User: The target is a Uma2 family endonuclease from Cyanobacteriota. Its site consists of strands bordered by a helical patch and loops.

Target sequence: MSWADYQQLAASRGDRSTPRFKYADGYLSLKMPTFEHGQLDAIVADLLVAILNQQLRDYVRTTPVTLQIPEQAGIEPDHCFWLNDWAAVSGKSRIDLATDPPPDIAVEVDVTNFTNIGDYERFKVPEIWLIRGDGLTIFGLTFGGYAQTESSQFFPDIAIPKLYQQVMAAVAEGASPPRAIRSIL

Starting minibinder, 70 residues: MSNDPHVMRTVIVYLKDGARIRAVVIGGNVDHSESPEGYIVVRMYDPNGELVFALPIPVANVESVERREQ

How do they fit together?

Reply: All structures and outcomes here are computed, with nothing measured in a lab. The binder's second strand pairs with the target through backbone hydrogen bonds from Arg20, Arg22 and Val24 to target Leu28, Leu30 and Met32. Its fifth strand reaches target Leu9 and Arg13 in the helical patch. Each variant is compared with the baseline, the best design so far.

User: Any binding benefit from V25L?

Reply: None, it is a predicted liability. Both residues touch target Met32 from the second strand, so that contact doesn't explain it. Valine's preference for strands may matter, and it stays.

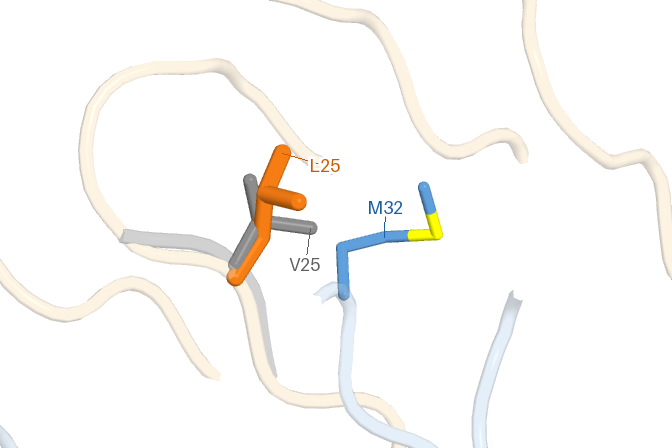
V25L beside target Met32, with the old side chain gray, the new one orange and the target's residues blue. Throughout, dashed lines are the polar contacts of just the one model drawn; the text counts only contacts that most of the models share.

User: How do A23R and I26V together alter the interaction?

Reply: The predicted interaction is greatly diminished, and both are dropped. In the baseline, binder Ala23 grazes target Leu30, while Ile26 rests against target Thr34, Val111 and Thr112. The variant cannot be placed reliably. Arginine may crowd the paired strands, or valine may fall short of the loops.

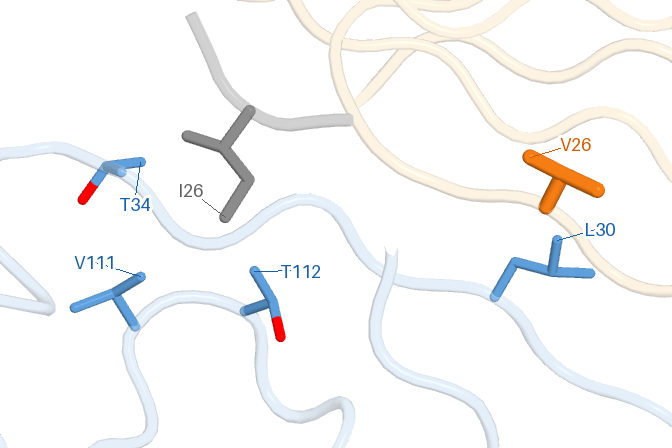
I26V overlaid on the earlier design's pose, with target Leu30, Thr34, Val111 and Thr112.

User: If L55F were made, would binding suffer?

Reply: No, predicted binding improves. On the fifth strand, leucine meets only target Leu9, whereas phenylalanine also reaches Leu30, plausibly bridging the two hydrophobic side chains. Binder Gly18 and Val52 also gain backbone hydrogen bonds to target Tyr27 and Arg16, respectively. L55F joins the baseline.

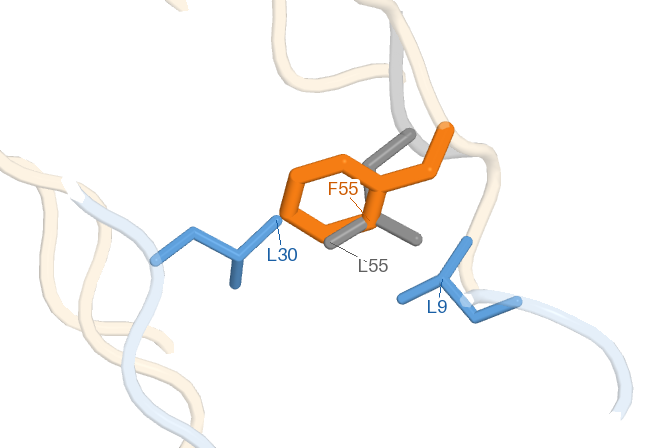
L55F with target Leu9 and Leu30.

User: Describe how the G18Y variant binds compared with the baseline.

Reply: It is expected to bind about equally well. Glycine's backbone hydrogen bond to target Tyr27 gives way to a glancing contact, so the ring seems to add little. Gly18 stays.

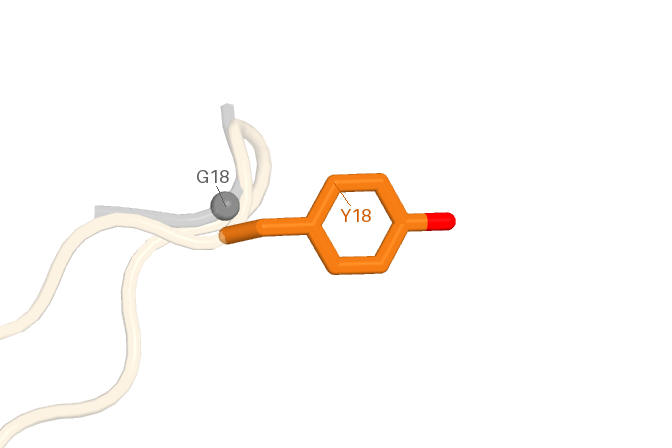
G18Y on the binder.

User: Any benefit from A19S with R22E?

Reply: Yes, a predicted benefit, and both are carried forward. Binder Ser19 still touches target Gly26 and adds a hydrogen bond to the backbone of target Met1, which alanine's side chain cannot make. Binder Glu22 preserves the strand pairing but loses arginine's contact with target Phe114. Either edit could be responsible.

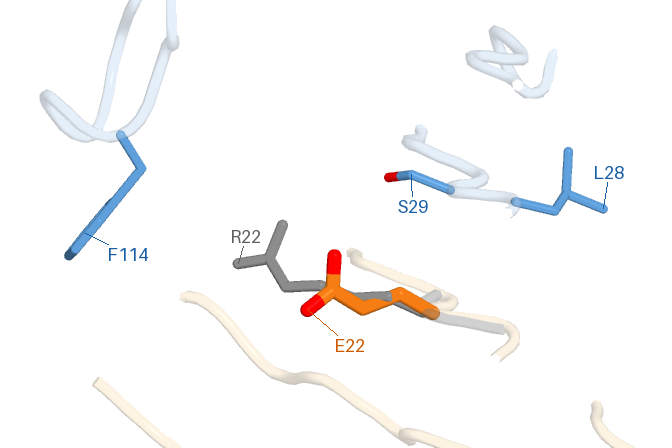
R22E with target Leu28, Ser29 and Phe114.

User: State how E22R with V52P alters the interaction.

Reply: It is sharply diminished in the prediction, so neither is kept. No dependable bound arrangement emerges. In the baseline, binder Glu22 pairs with target Leu28 and Leu30, while Val52 touches target Met32 and bonds through its backbone to target Arg16. Arginine at 22 allows docking in earlier designs, which casts suspicion on proline, a strand breaker lacking a backbone NH, though its effect is not isolated.

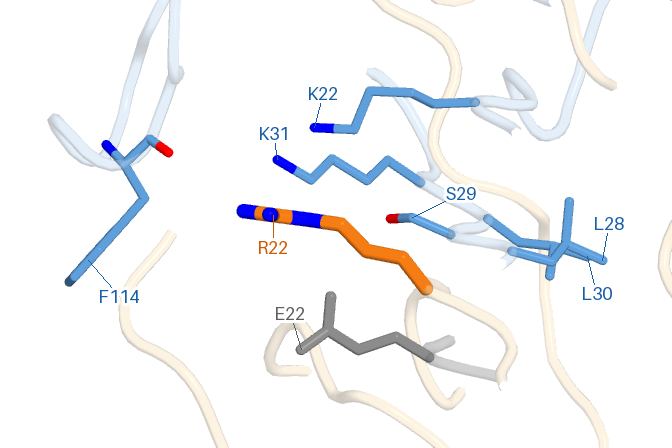
E22R overlaid on the earlier design's pose, with target Lys22, Leu28, Ser29, Leu30, Lys31 and Phe114.

User: Would binding suffer with H6N and M44H?

Reply: Yes, predicted binding suffers badly, and both are dropped. The binder's loop residue His6 skims target Val111 and Thr112, while asparagine finds no lasting partner. On the fourth strand, Met44 lies against target Pro19 and Leu30, but histidine meets Met32 instead. A rigid, polar ring may suit that hydrophobic patch poorly, although either edit could contribute.

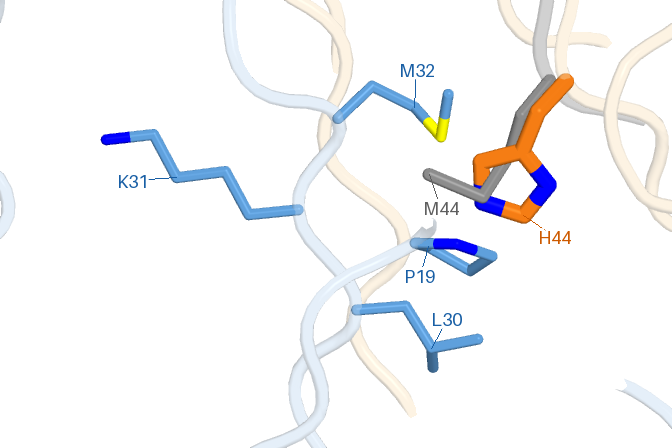
M44H with target Pro19, Leu30, Lys31 and Met32.

User: How does the variant with P5K and S19T compare?

Reply: It is predicted to bind more tightly and becomes the baseline. Binder position 5, in a loop, has no consistent target contact either way. Thr19 keeps the hydrogen bond to target Met1 and now nestles against that residue instead of Gly26. Binder Arg20 gains a backbone bond to target Gly26, and Glu22 a hydrogen bond to target Tyr27. Threonine's branching may steady the strand, but Lys5 could help indirectly.

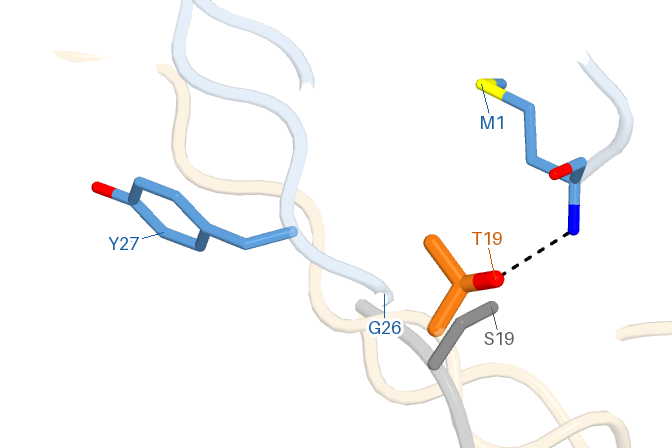
S19T with target Met1, Gly26 and Tyr27.

User: Any benefit from R20Y with F55I?

Reply: No predicted benefit, no harm. Binder Tyr20 still touches target Tyr27 and pairs with Leu28, though the backbone bond to Gly26 goes. Ile55 reaches target Leu9 and Leu30 as phenylalanine does, suggesting that a ring is optional there. Neither is adopted.

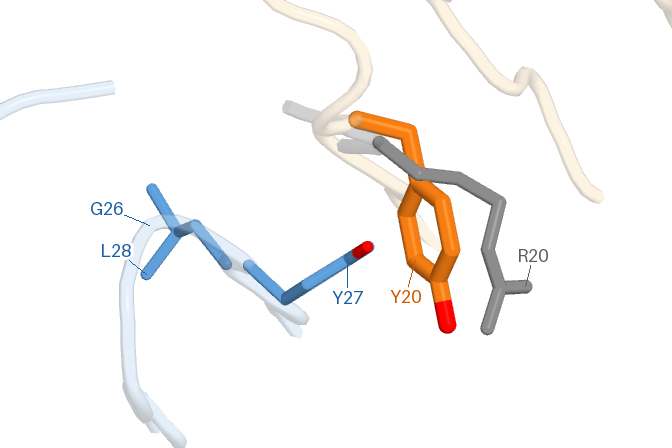
R20Y with target Gly26, Tyr27 and Leu28.

User: What does Q70N do to the interaction?

Reply: It leaves the modelled interaction essentially unaltered. The binder's terminal Gln70 leans on target Phe114, which the shorter asparagine hardly reaches. That contact appears to count for little, and the baseline stands.

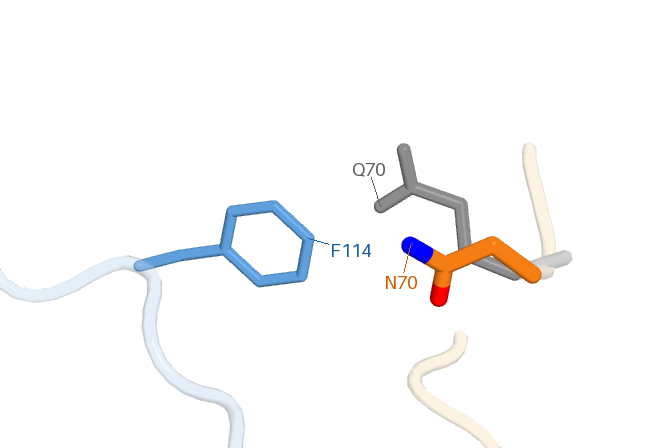
Q70N with target Phe114.

User: If F53L were made, would binding suffer?

Reply: Yes, it is expected to suffer. From the fifth strand, Phe53 contacts target Leu9, Arg13, Pro19, Phe21 and Leu30. Leucine retains only Pro19 and Phe21, probably underfilling this largely hydrophobic pocket between helix and strands. Phe53 stays.

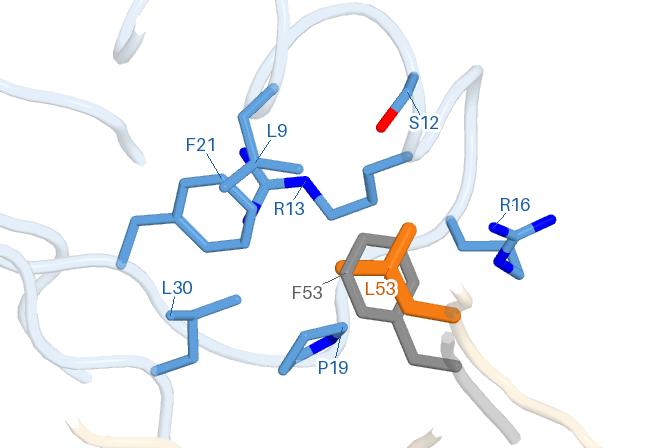
F53L with target Leu9, Ser12, Arg13, Arg16, Pro19, Phe21 and Leu30.

User: Describe how the Q70W variant binds.

Reply: Much as the baseline does, by prediction. Tryptophan loses glutamine's contact with target Phe114 and settles nowhere else on the target, perhaps because the chain end is mobile. It is not kept.

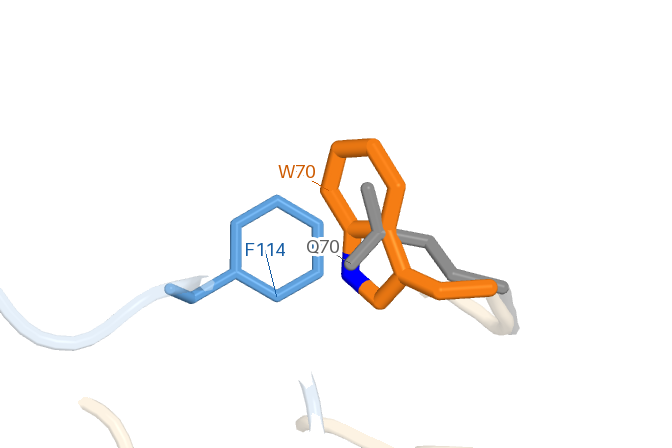
Q70W with target Phe114.

User: Any binding benefit from I21V?

Reply: Neither benefit nor harm is predicted. Valine keeps isoleucine's contact with target Leu28 and adds Met1. Binder Glu22 loses its hydrogen bond to target Tyr27, while Leu15 gains contact with target Met1. These shifts may balance, and Ile21 stays.

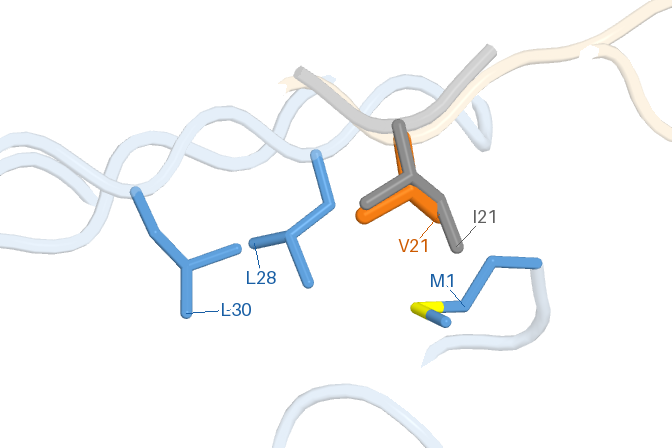
I21V with target Met1, Leu28 and Leu30.

User: State how D17F with I21L alters the interaction.

Reply: The computed interaction is diminished, so both are dropped. The binder's loop residue Asp17 hydrogen-bonds to the backbone of target Met1, whereas phenylalanine makes no stable contact. Leu21 touches target Met1 and Leu30 as well as Leu28, so more contacts need not help. The lost polar bond or leucine's lower strand preference could explain the decline.

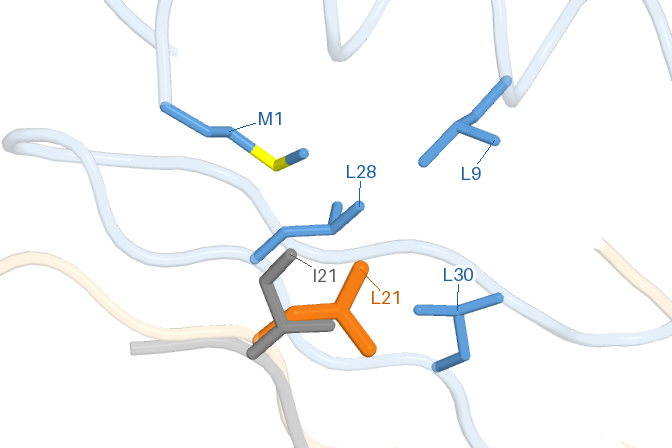
I21L with target Met1, Leu9, Leu28 and Leu30.

User: Would binding suffer with M8S and A23K?

Reply: Yes, predicted binding suffers greatly, and the binder docks differently. On the first strand, serine loses methionine's contacts with target Thr112 and Phe114. Where alanine brushes target Leu30, binder Lys23 ends up near target Lys22, another positive charge. Repulsion and lost packing are both plausible causes, and neither edit is kept.

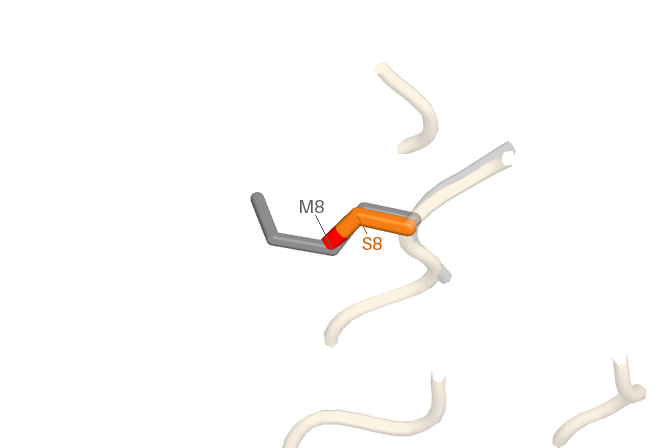
M8S, with the old binder overlaid on the new pose.

User: How does the Q70K variant compare with the baseline?

Reply: Its expected binding is about the same. Lysine gives up the contact with target Phe114, again suggesting that this position contributes little. Gln70 remains.

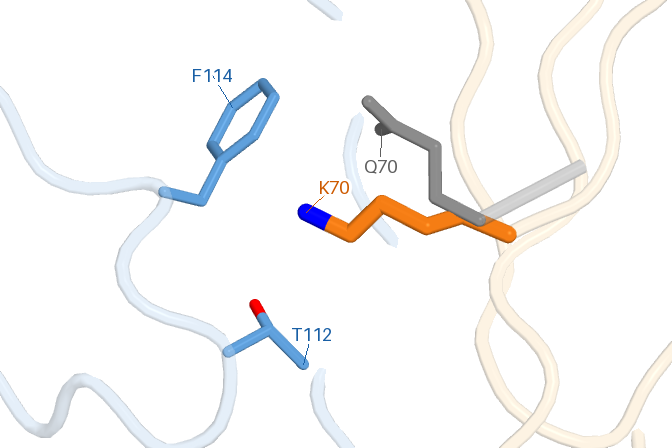
Q70K with target Thr112 and Phe114.

User: Any benefit from T19L?

Reply: None, it is a large predicted liability. Leucine lies against target Gly26 and Tyr27 but has no hydroxyl to bond with the backbone of Met1. The hydrogen bonds from binder Asp17 to target Met1, Arg20 to Gly26 and Glu22 to Tyr27 also vanish. A small polar residue probably helps secure this end of the strand, and Thr19 stays.

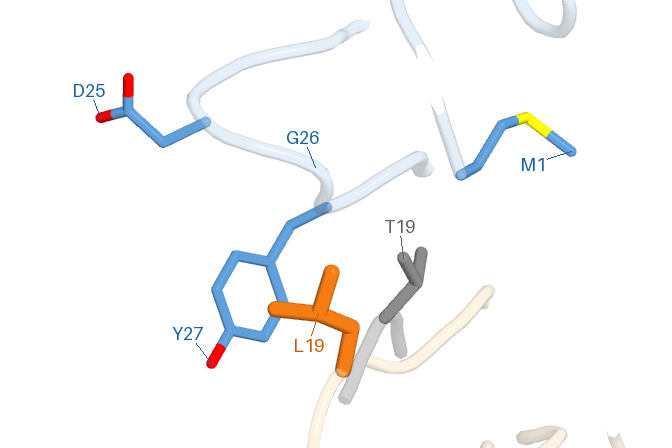
T19L with target Met1, Asp25, Gly26 and Tyr27.

User: Which design ranks best overall?

Reply: The one carrying P5K, A19T, R22E and L55F relative to the start. Its predicted binding is far better than the starting design's, and its interface is modelled with confidence.

Final sequence: MSNDKHVMRTVIVYLKDGTRIEAVVIGGNVDHSESPEGYIVVRMYDPNGELVFAFPIPVANVESVERREQ

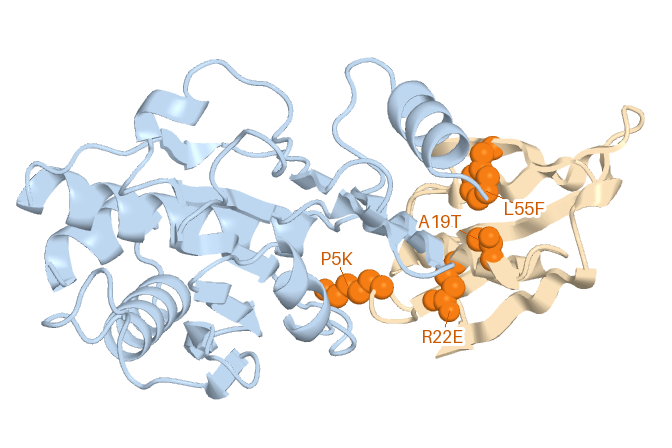
The whole final complex, with the target pale blue, the binder pale orange and side chains that differ from the start as orange spheres.

User: What does this target want from a binder?

Reply: The predictions favor a strand whose backbone, at binder positions 20, 22 and 24, pairs with target Leu28, Leu30 and Met32. At one end they favor a small hydroxyl side chain at 19, bonding alongside Asp17 to target Met1. Along the strand they favor isoleucine or valine at 21 and valine at 25, with Ile26 reaching the target's loops. Glutamate fits at 22, though its bond to target Tyr27 appears dispensable.

Around target Leu30, the preference is for hydrophobic side chains: an aromatic ring at binder 53, methionine at 44, and a residue at 55 that spans target Leu9 and Leu30. Binder Met8 covers target Thr112 and Phe114, while position 70 tolerates varied side chains.

The predictions disfavor leucine at binder 19, 25 or 53. On the less certain evidence of paired edits, they also argue against long positive side chains at 23, proline at 52, polar replacements for Met8 or Met44, and Phe17 combined with Leu21.